Engineer: A tryptophan near the C-terminus marks this site on a DNA-packaging protein from Paenibacillaceae, and the binder is an antibody Fv.

Target: MLDELKEYLRLDMDETGEDTFLSSLIIAAKSYIKTATGKEVDELNSLHKLALFMLCTHWYENRNTVIIGQPSKTLEYSLQSIMFQIEWSDTV

Starting design: VH: QVQLVQSGAEVKKPGSSVKVSCKASGYTFTDYYMHWVRQAPGQGLEWIGVIDPEIGLTAYNQKFKGRATITADKSTSTAYMELSSLRSEDTAVYYCARTSGGYSIPLYYFAVWGQGTLVTVSS VL: QIQLTQSPSSLSASVGDRVTITCSASSSVDYLYWYQQKPGKAPKAWIYKTSTLVSGVPSRFSGSGSGTDYTLTISSLQPEDFATYYCQQNSDGSVTFGGGTKVEIK

Backbone model:
Amino acid sequence: MLDELKEYLRLDMDETGEDTFLSSLIIAAKSYIKTATGKEVDELNSLHKLALFMLCTHWYENRNTVIIGQPSKTLEYSLQSIMFQIEWSDTV
Amino acid sequence: QVQLVQSGAEVKKPGSSVKVSCKASGYTFTDYYMHWVRQAPGQGLEWIGVIDPEIGLTAYNQKFKGRATITADKSTSTAYMELSSLRSEDTAVYYCARTSGGYSIPLYYFAVWGQGTLVTVSS
Amino acid sequence: QIQLTQSPSSLSASVGDRVTITCSASSSVDYLYWYQQKPGKAPKAWIYKTSTLVSGVPSRFSGSGSGTDYTLTISSLQPEDFATYYCQQNSDGSVTFGGGTKVEIK
């Protein structure tokens, strides 16, 4: 997961100075998705991974202006659509 | 302050359709999912479906497959539920219900309910 | 979709009695929710996240359980507690309710 996130963010794989921070963002994103959708993140599910990467990117790029792990009503429509589908996609 | 006000009772014939409205006030309509739940006389609660009013996405209980349509009008803060091909077993009180939190808030139960709309299906 | 079975479907009890209502799920759920409904009224949220009381719910109510087996307990039944109680889950991308438990005065 960490290496995939670094690739998504277009970071150098040999640069490890932010690995602890990025790992903490992954943990926060998993917790956020679980709370908001009721679903555990499945690392083999492309839709789940996309939601996780979008959350991590949001917090990573805005870490001086947003509070990591807290709810935000200002999320992009695309993330909101993906989260809705994660929450309701299995049964109806 | 937060309030859901539904349209009045309806009497319908089998095979027809009904559209129930739910007008929201006292909060930002597009921040919260809206659900529809029904209750036949003397029976339990049955979930119909959900809408995200901001983006218009819906999901339905499979039991209502192809018969239920949930919509929202952002400009009037009003949600709608339409049920087609009505049968006598569709006689019920229909409720709209708002969640305790929006899509980004961790607490998630039906906190606010409309007063209910009785739909009677009889020949 | 996950089925919820409540037991008993009805019970008669006296003021002051300890009452326990069960809710069984056909497969594991993460959280269970409880609602109280009085005749002619919309349901009211009562317990969320299995064990957390909604604001204003008396402390004589409690909820517990995990996996497939959940309970609502009233430690000392009061006159205002005579109602029908429903459990609810939303862990499988759908919402289902239990069949209800009607608590009546003996």
């Amino acid at each position: 997961m960490l290496d995939e996130l670094k690739e998504y963010l277009r970071l150098d794989m040999d640069e490890t100075g932010e690995d602890t921070f990025l790992s903490s963002l992954i943990i926060a994103a998993k917790s956020y998705i679980k709370t908001a959708t009721g679903k555990e993140v499945d690392e083999l599910n492309s839709l789940h991974k996309l939601a996780l990467f979008m959350l991590c990117t949001h917090w990573y790029e805005n870490r001086n202006t947003v509070i990591i792990g807290q709810p935000s009503k200002t999320l992009e429509y695309s993330l909101q659509s993906i989260m809705f589908q994660i929450e309701w996609s299995d049964t109806v | 302050q937060v309030q859901l006000v539904q349209s009045g009772a309806e009497v319908k014939k089998p095979g027809s359709s009904v559209k129930v409205s739910c007008k929201a006030s006292g909060y930002t309509f597009t921040d919260y999912y809206m659900h529809w739940v029904r209750q036949a006389p003397g029976q339990g609660l049955e979930w119909i479906g959900v809408i995200d009013p901001e983006i218009g996405l819906t999901a339905y209980n499979q039991k209502f497959k192809g018969r239920a349509t949930i919509t929202a009008d952002k400009s009037t803060s009003t949600a709608y539920m339409e049920l087609s091909s009505l049968r006598s077993e569709d006689t019920a009180v229909y409720y709209c219900a708002r969640t305790s939190g929006g899509y980004s808030i961790p607490l998630y139960y039906f906190a606010v309910w409309g007063q209910g709309t009785l739909v009677t299906v009889s020949s | 979709q996950i089925q919820l079975t409540q037991s008993p479907s009805s019970l008669s009890a006296s003021v002051g009695d300890r009452v326990t209502i069960t809710c069984s799920a056909s497969s594991s759920v993460d959280y269970l929710y409880w609602y109280q409904q009085k005749p002619g009224k919309a349901p009211k949220a009562w317990i969320y996240k299995t064990s957390t009381l909604v604001s204003g719910v008396p402390s004589r109510f409690s909820g517990s359980g995990s996996g497939t087996d959940y309970t609502l307990t009233i430690s000392s039944l009061q006159p205002e507690d005579f109602a029908t109680y429903y459990c609810q889950q939303n862990s499988d991308g759908s919402v289902t309710f239990g069949g209800g438990t009607k608590v009546e005065i003996k």

How do they meet?

Analyst: These structures and binding effects may be plausible, but all are computed, not measured. Numbering is sequential along each chain, with H: for heavy, L: for light and no prefix for the target. W88 lies against H:H35, H:W47, H:V50, H:A59 and L:V95. CDR-H2 also covers the helical residues Y77, Q80, S81 and F84, while L:D30 forms a salt bridge with K34.

Engineer: What comes of the first step, H:H35→A with H:V50→K?

Analyst: It ranks far lower than the start. Both original residues touch W88, and the variant cannot be placed reliably. Removing a ring and putting a charge beside the indole probably spoils its pocket.

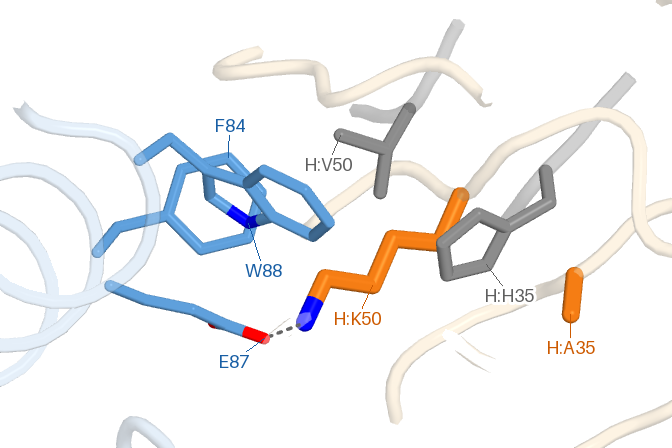
H:H35→A and H:V50→K near F84, E87 and W88, with old side chains gray, new ones orange and target residues blue. In every panel, a dashed line is a polar contact in that particular model; some don't hold up in repeat predictions, and the text doesn't count them.

Engineer: And H:L57→I with L:V95→W?

Analyst: The predicted effect is strongly negative. H:L57 rests on S81 and F84, and L:V95 on W88, but the new contacts are uncertain. Tryptophan may crowd W88, or isoleucine's earlier branch may fit the helix poorly.

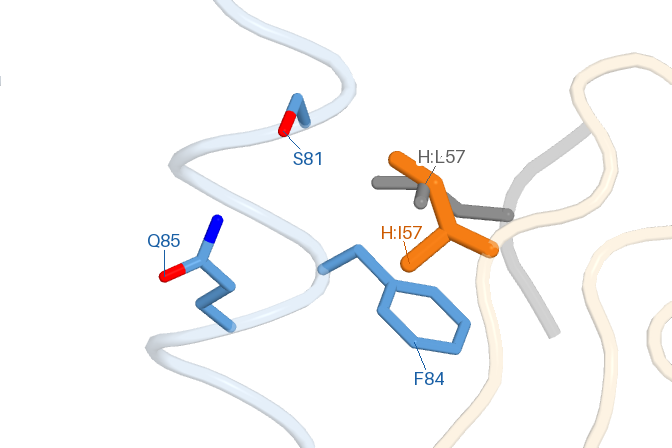
H:L57→I beside S81, F84 and Q85.

Engineer: What about H:Y103→S and H:I105→Y, in CDR-H3?

Analyst: The rank is about the same, so the start remains the current lead. Serine gives up the tyrosine's contacts with L75 and Q80, and H:D52 loses its hydrogen bond to Q80. H:Y105 reaches P71, where isoleucine had no steady partner, which may compensate.

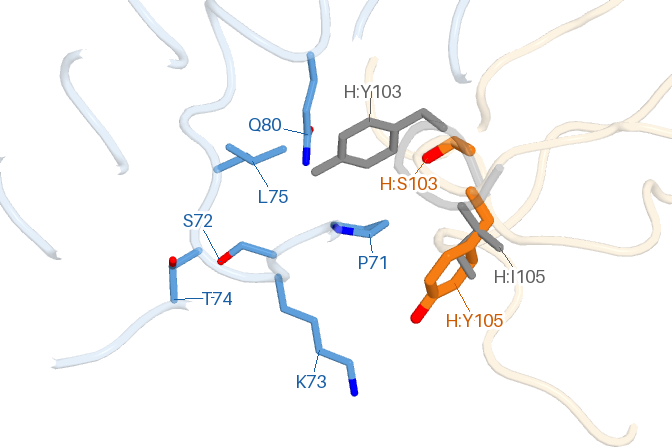
H:Y103→S and H:I105→Y with P71, L75 and Q80.

Engineer: How does H:E54→S with H:A59→I fare?

Analyst: It underperforms badly in silico. The glutamate meets Y77 and hydrogen-bonds to Q80, while the alanine fits against F84 and W88. The variant has no dependable structure, so a lost bond or crowding by isoleucine is only a guess.

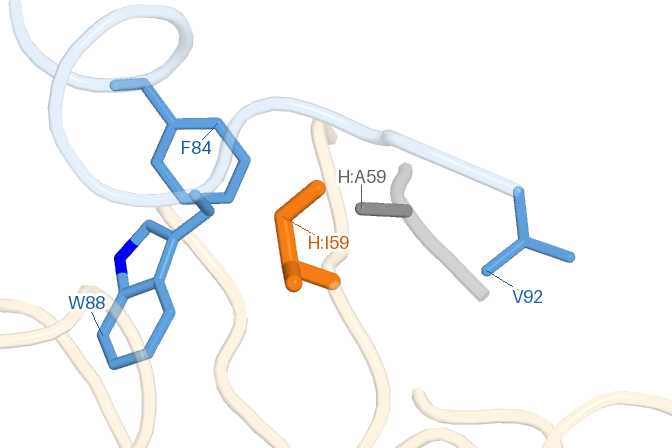
H:A59→I near F84, W88 and V92.

Engineer: And H:D52→V with L:D30→K?

Analyst: This is expected to reduce affinity sharply, and no clear binding geometry emerges. Valine cannot keep H:D52's hydrogen bond to Q80, and lysine would face the like-charged K34 where there was a salt bridge. Either could account for it.

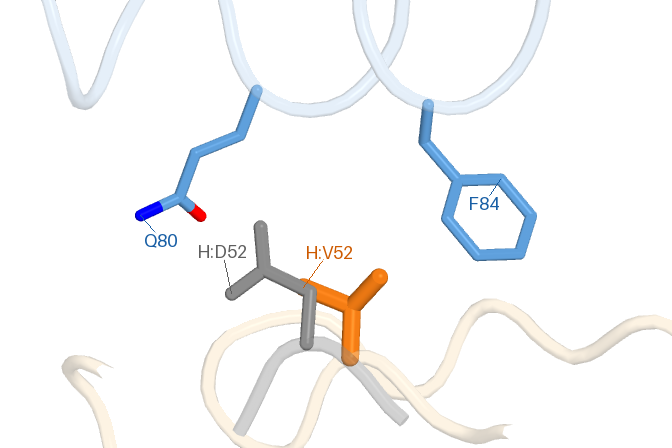
H:D52→V beside Q80 and F84.

Engineer: What happens with H:I55→V and H:Y108→R?

Analyst: The pair ranks higher and becomes the current lead. H:Y108 only grazes E87, whereas arginine forms a salt bridge with it and hydrogen-bonds to the A36 backbone. Valine keeps Q80 but lets go of Y77 and S81, and H:Y33 loses its bond to E87. The new charge pairing plausibly outweighs these losses, though neither replacement is tested alone.

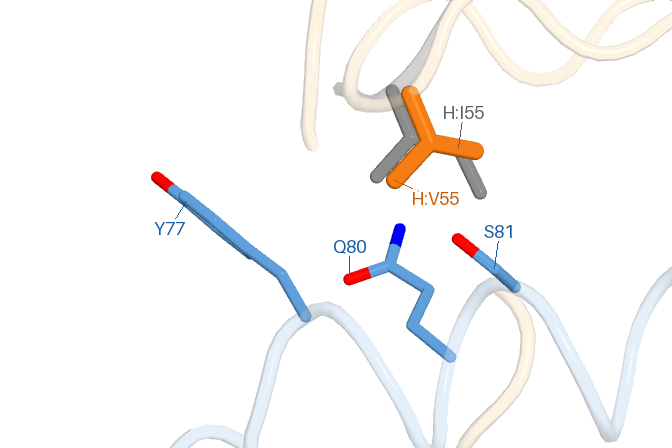
H:I55→V with Y77, Q80 and S81.

Engineer: How about H:L57→Y with L:D92→Y?

Analyst: It is less likely to bind, by the model, and its placement is unresolved. L:D92 has no regular contact to lose, while H:L57 lies against S81 and F84, where a tyrosine ring may be too bulky.

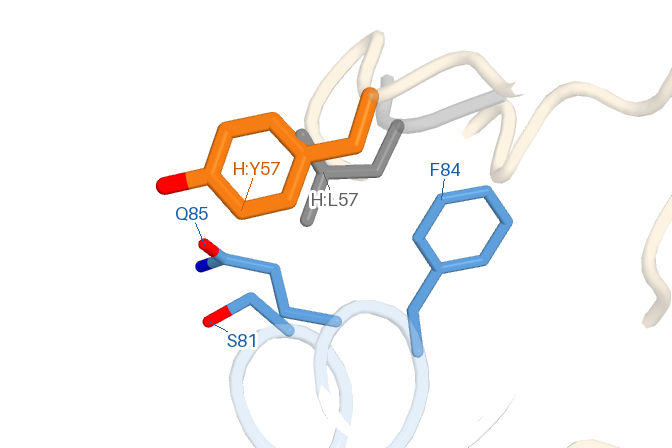
H:L57→Y near S81, F84 and Q85.

Engineer: And H:V50→Y with L:V95→L?

Analyst: This step ranks far below the current lead. Both valines touch W88, and H:V50 also meets F84. There is no trustworthy new pose, but larger side chains may leave too little room for the target's rings.

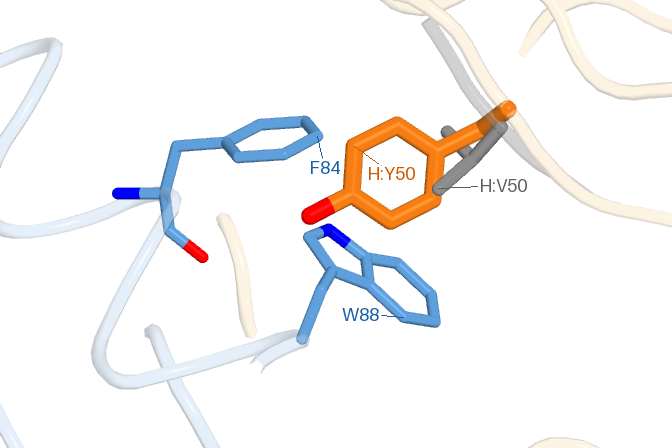
H:V50→Y near F84 and W88, with the variant overlaid on the earlier design's pose.

Engineer: What do H:Y33→Q and H:E54→G do?

Analyst: Together they are expected to enhance affinity, and both are kept. Glutamine retains the tyrosine's F84 contact and adds hydrogen bonds to E87 and W88, suiting an amide that can both donate and accept. Glycine gives up the glutamate's bond to Y77 and only brushes Q80, while H:V55 gains S81.

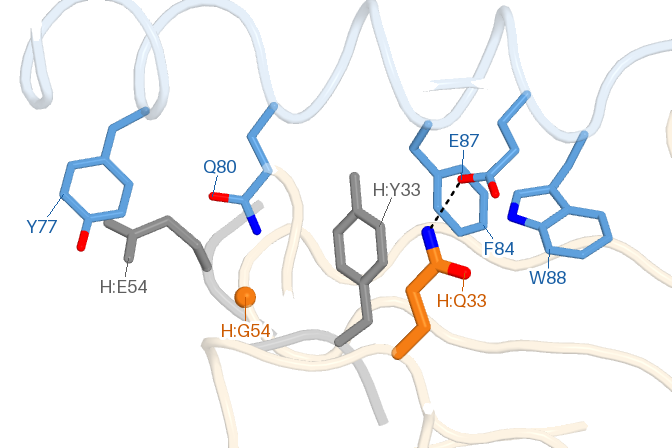
H:Y33→Q and H:E54→G among Y77, Q80, F84, E87 and W88.

Engineer: What about H:Q33→Y with H:Y103→V?

Analyst: The predicted effect is large and negative. Tyrosine touches F84 and W88 but lacks the glutamine's hydrogen bonds, and H:V55 loses S81. Valine keeps H:Y103's contact with Q80. That hints that the amide matters, without separating the two replacements.

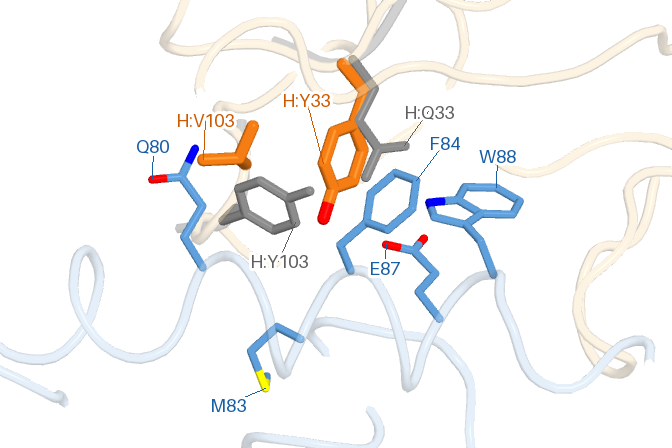
H:Q33→Y and H:Y103→V with Q80, F84, E87 and W88.

Engineer: And H:D52→H with L:V29→I?

Analyst: It outperforms the current lead in silico and takes its place. Like aspartate, histidine bonds to Q80 and lies against F84, where a ring may suit better than a carboxylate. Neither residue at L:29 has a steady target contact. Elsewhere, H:V55 gains Y77, and H:Y103 gains M83 and a backbone hydrogen bond to Y32.

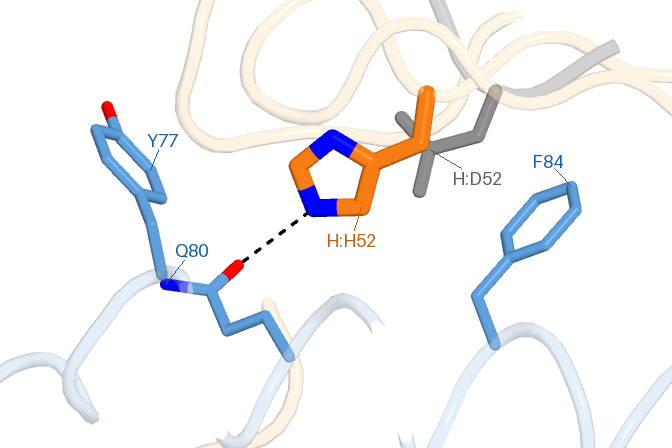
H:D52→H beside Y77, Q80 and F84.

Engineer: How do H:L57→E and H:Y103→G fare?

Analyst: They rank lower. Glutamate keeps the leucine's contacts with S81 and F84 and hydrogen-bonds to S81 and Q85. Glycine, however, merely skims Q80, dropping the tyrosine's interactions with Y32, M83, F84 and E87. A looser loop or a charge beside F84 may cost more than the new bonds return.

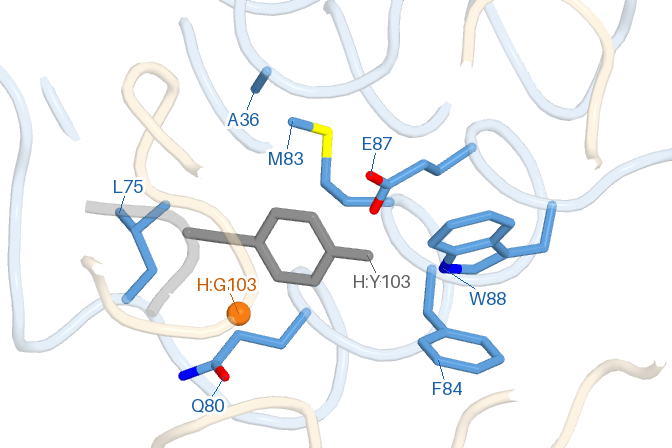
H:Y103→G near Q80, M83, F84 and E87.

Engineer: What of H:Y103→I with H:S104→I?

Analyst: The predicted effect is neutral, and neither is adopted. H:I103 keeps the backbone bond to Y32 and the Q80 contact but trades M83, F84 and E87 for K73. H:I104 also settles against K73, which serine only grazes. H:R108 gains T37 while H:V55 loses Q80, so the changes may cancel.

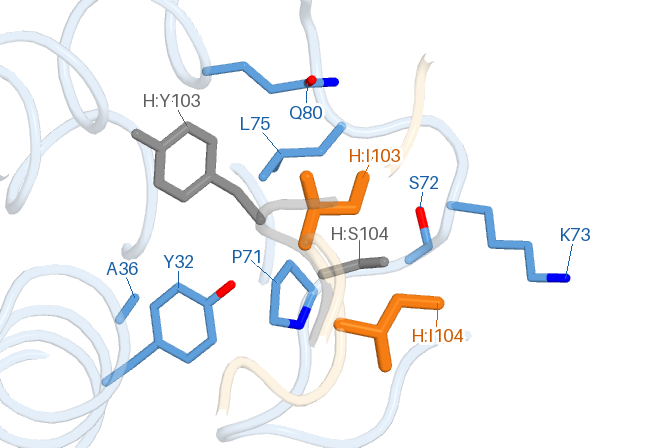
H:Y103→I and H:S104→I with Y32, K73 and Q80.

Engineer: And H:L107→F with L:S94→D?

Analyst: Expected affinity is essentially unchanged, so the current lead stays. Before and after, H:107 only brushes T35 and L:94 only brushes W88, which suggests peripheral positions. H:Y103 loses its backbone bond to Y32 at no evident cost.

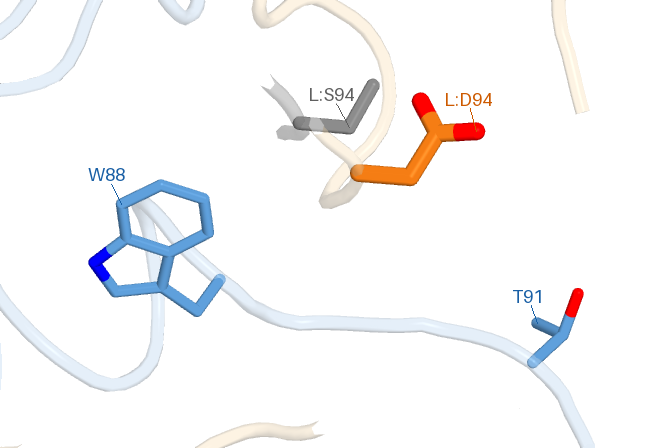
L:S94→D near W88 and T91.

Engineer: What follows from H:P106→E with L:L32→I?

Analyst: The predicted effect is positive, and both carry forward. Proline's contact with T35 disappears, and neither new residue steadily touches the target, so their own contacts do not explain it. CDR-H3 may be resettling, since H:Y103 now lies against Y32 and T35. H:Q33 also fits against W88, although H:H52 loses its Q80 bond and H:A59 loses F84.

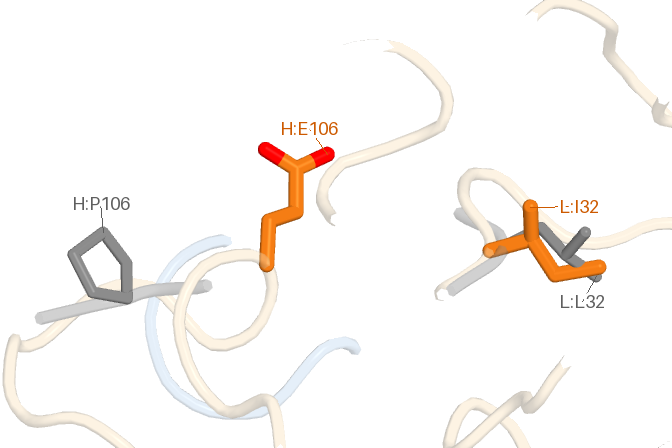
H:P106→E and L:L32→I, with the old binder overlaid on the new pose and no target residue near enough to draw.

Engineer: How about H:V55→I with H:T99→V?

Analyst: It ranks level with the current lead, which stands. Isoleucine keeps Q80 and exchanges Y77 and S81 for F84, while H:99 has no lasting contact either way. H:Q33 loses its hydrogen bond to W88, so that particular bond may be dispensable.

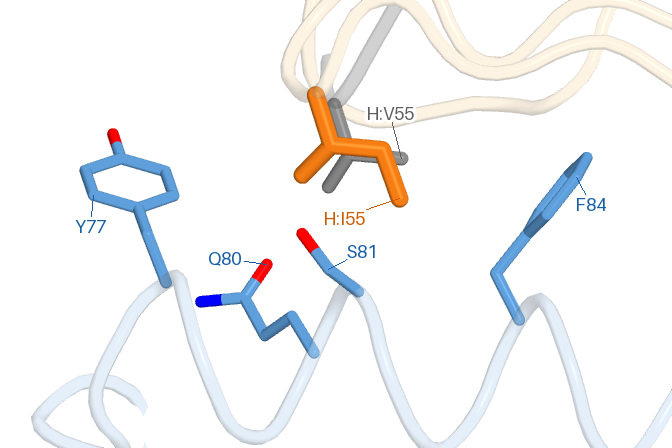
H:V55→I with Y77, Q80, S81 and F84.

Engineer: And H:Y103→W with L:D92→E?

Analyst: By the model it is about as likely to bind, and it is not kept. Tryptophan holds Y32 and T35 but swaps A36 for P71. Glutamate rests on V92, which aspartate hardly reaches. The extra length seems to buy little.

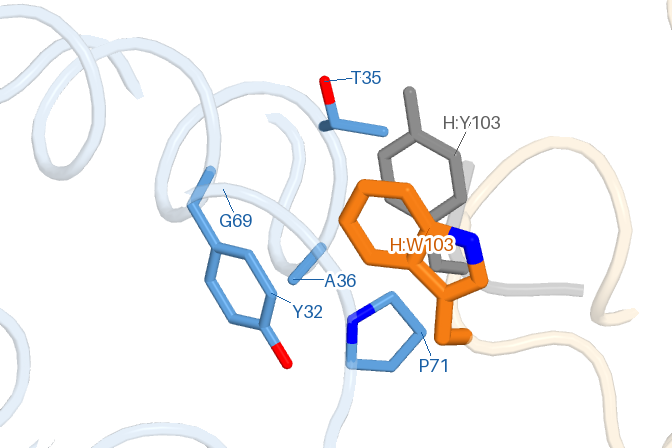
H:Y103→W near Y32, T35, A36 and P71.

Engineer: What about H:H52→M with H:V55→Y?

Analyst: It performs much the same in silico, leaving the current lead in place. Methionine keeps F84 and adds Q80, while tyrosine keeps Q80 and S81 but leaves Y77. H:D31 bonds to Y77 instead, H:Y103 reaches E76, and H:L57 loses Q85. This patch appears to accept several shapes.

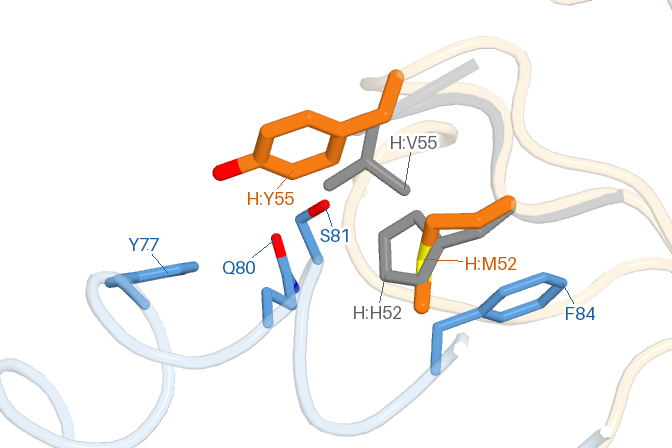
H:H52→M and H:V55→Y with Y77, Q80, S81 and F84, the old binder overlaid on the new pose.

Engineer: Which design is best overall?

Analyst: The one carrying H:Y33→Q, H:D52→H, H:E54→G, H:I55→V, H:P106→E, H:Y108→R, L:V29→I and L:L32→I. It ranks far higher than the start, and its interface is predicted with confidence.

Final design: VH: QVQLVQSGAEVKKPGSSVKVSCKASGYTFTDYQMHWVRQAPGQGLEWIGVIHPGVGLTAYNQKFKGRATITADKSTSTAYMELSSLRSEDTAVYYCARTSGGYSIELRYFAVWGQGTLVTVSS VL: QIQLTQSPSSLSASVGDRVTITCSASSSIDYIYWYQQKPGKAPKAWIYKTSTLVSGVPSRFSGSGSGTDYTLTISSLQPEDFATYYCQQNSDGSVTFGGGTKVEIK

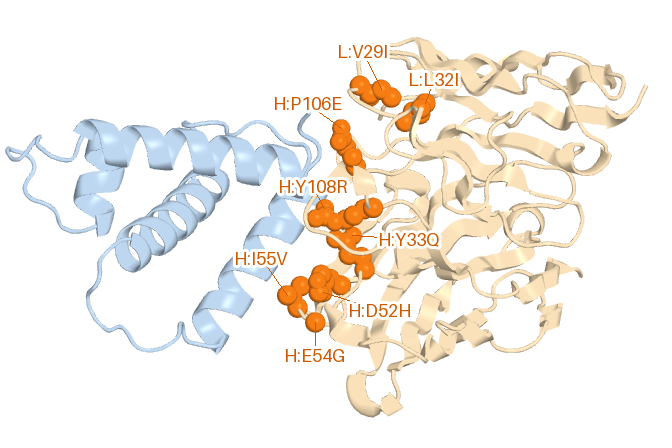
The whole final complex, with the target pale blue, the binder pale orange and side chains that differ from the start as orange spheres.

Engineer: So what does this target want from a binder?

Analyst: The predictions favor a close fit around W88 and F84. H:H35, H:W47 and the compact H:V50, H:A59 and L:V95 surround the tryptophan, while H:H52 and the leucine at H:57 cover F84. Beside these rings, they favor polar partners for E87: an amide at H:33 and an arginine at H:108, which also bonds to the A36 backbone. An acidic L:30 pairs with K34, and H:I105 and L:G93 make backbone hydrogen bonds with T35 and S89, respectively.

There is more freedom at H:55, which accepts valine, isoleucine or tyrosine against Q80, and at H:103, although the pairs with valine or glycine there rank lower. The predictions argue against added bulk or charge around W88, replacing H:L57, and a positive charge facing K34. Because every step changes two residues, these preferences for single positions remain inferences.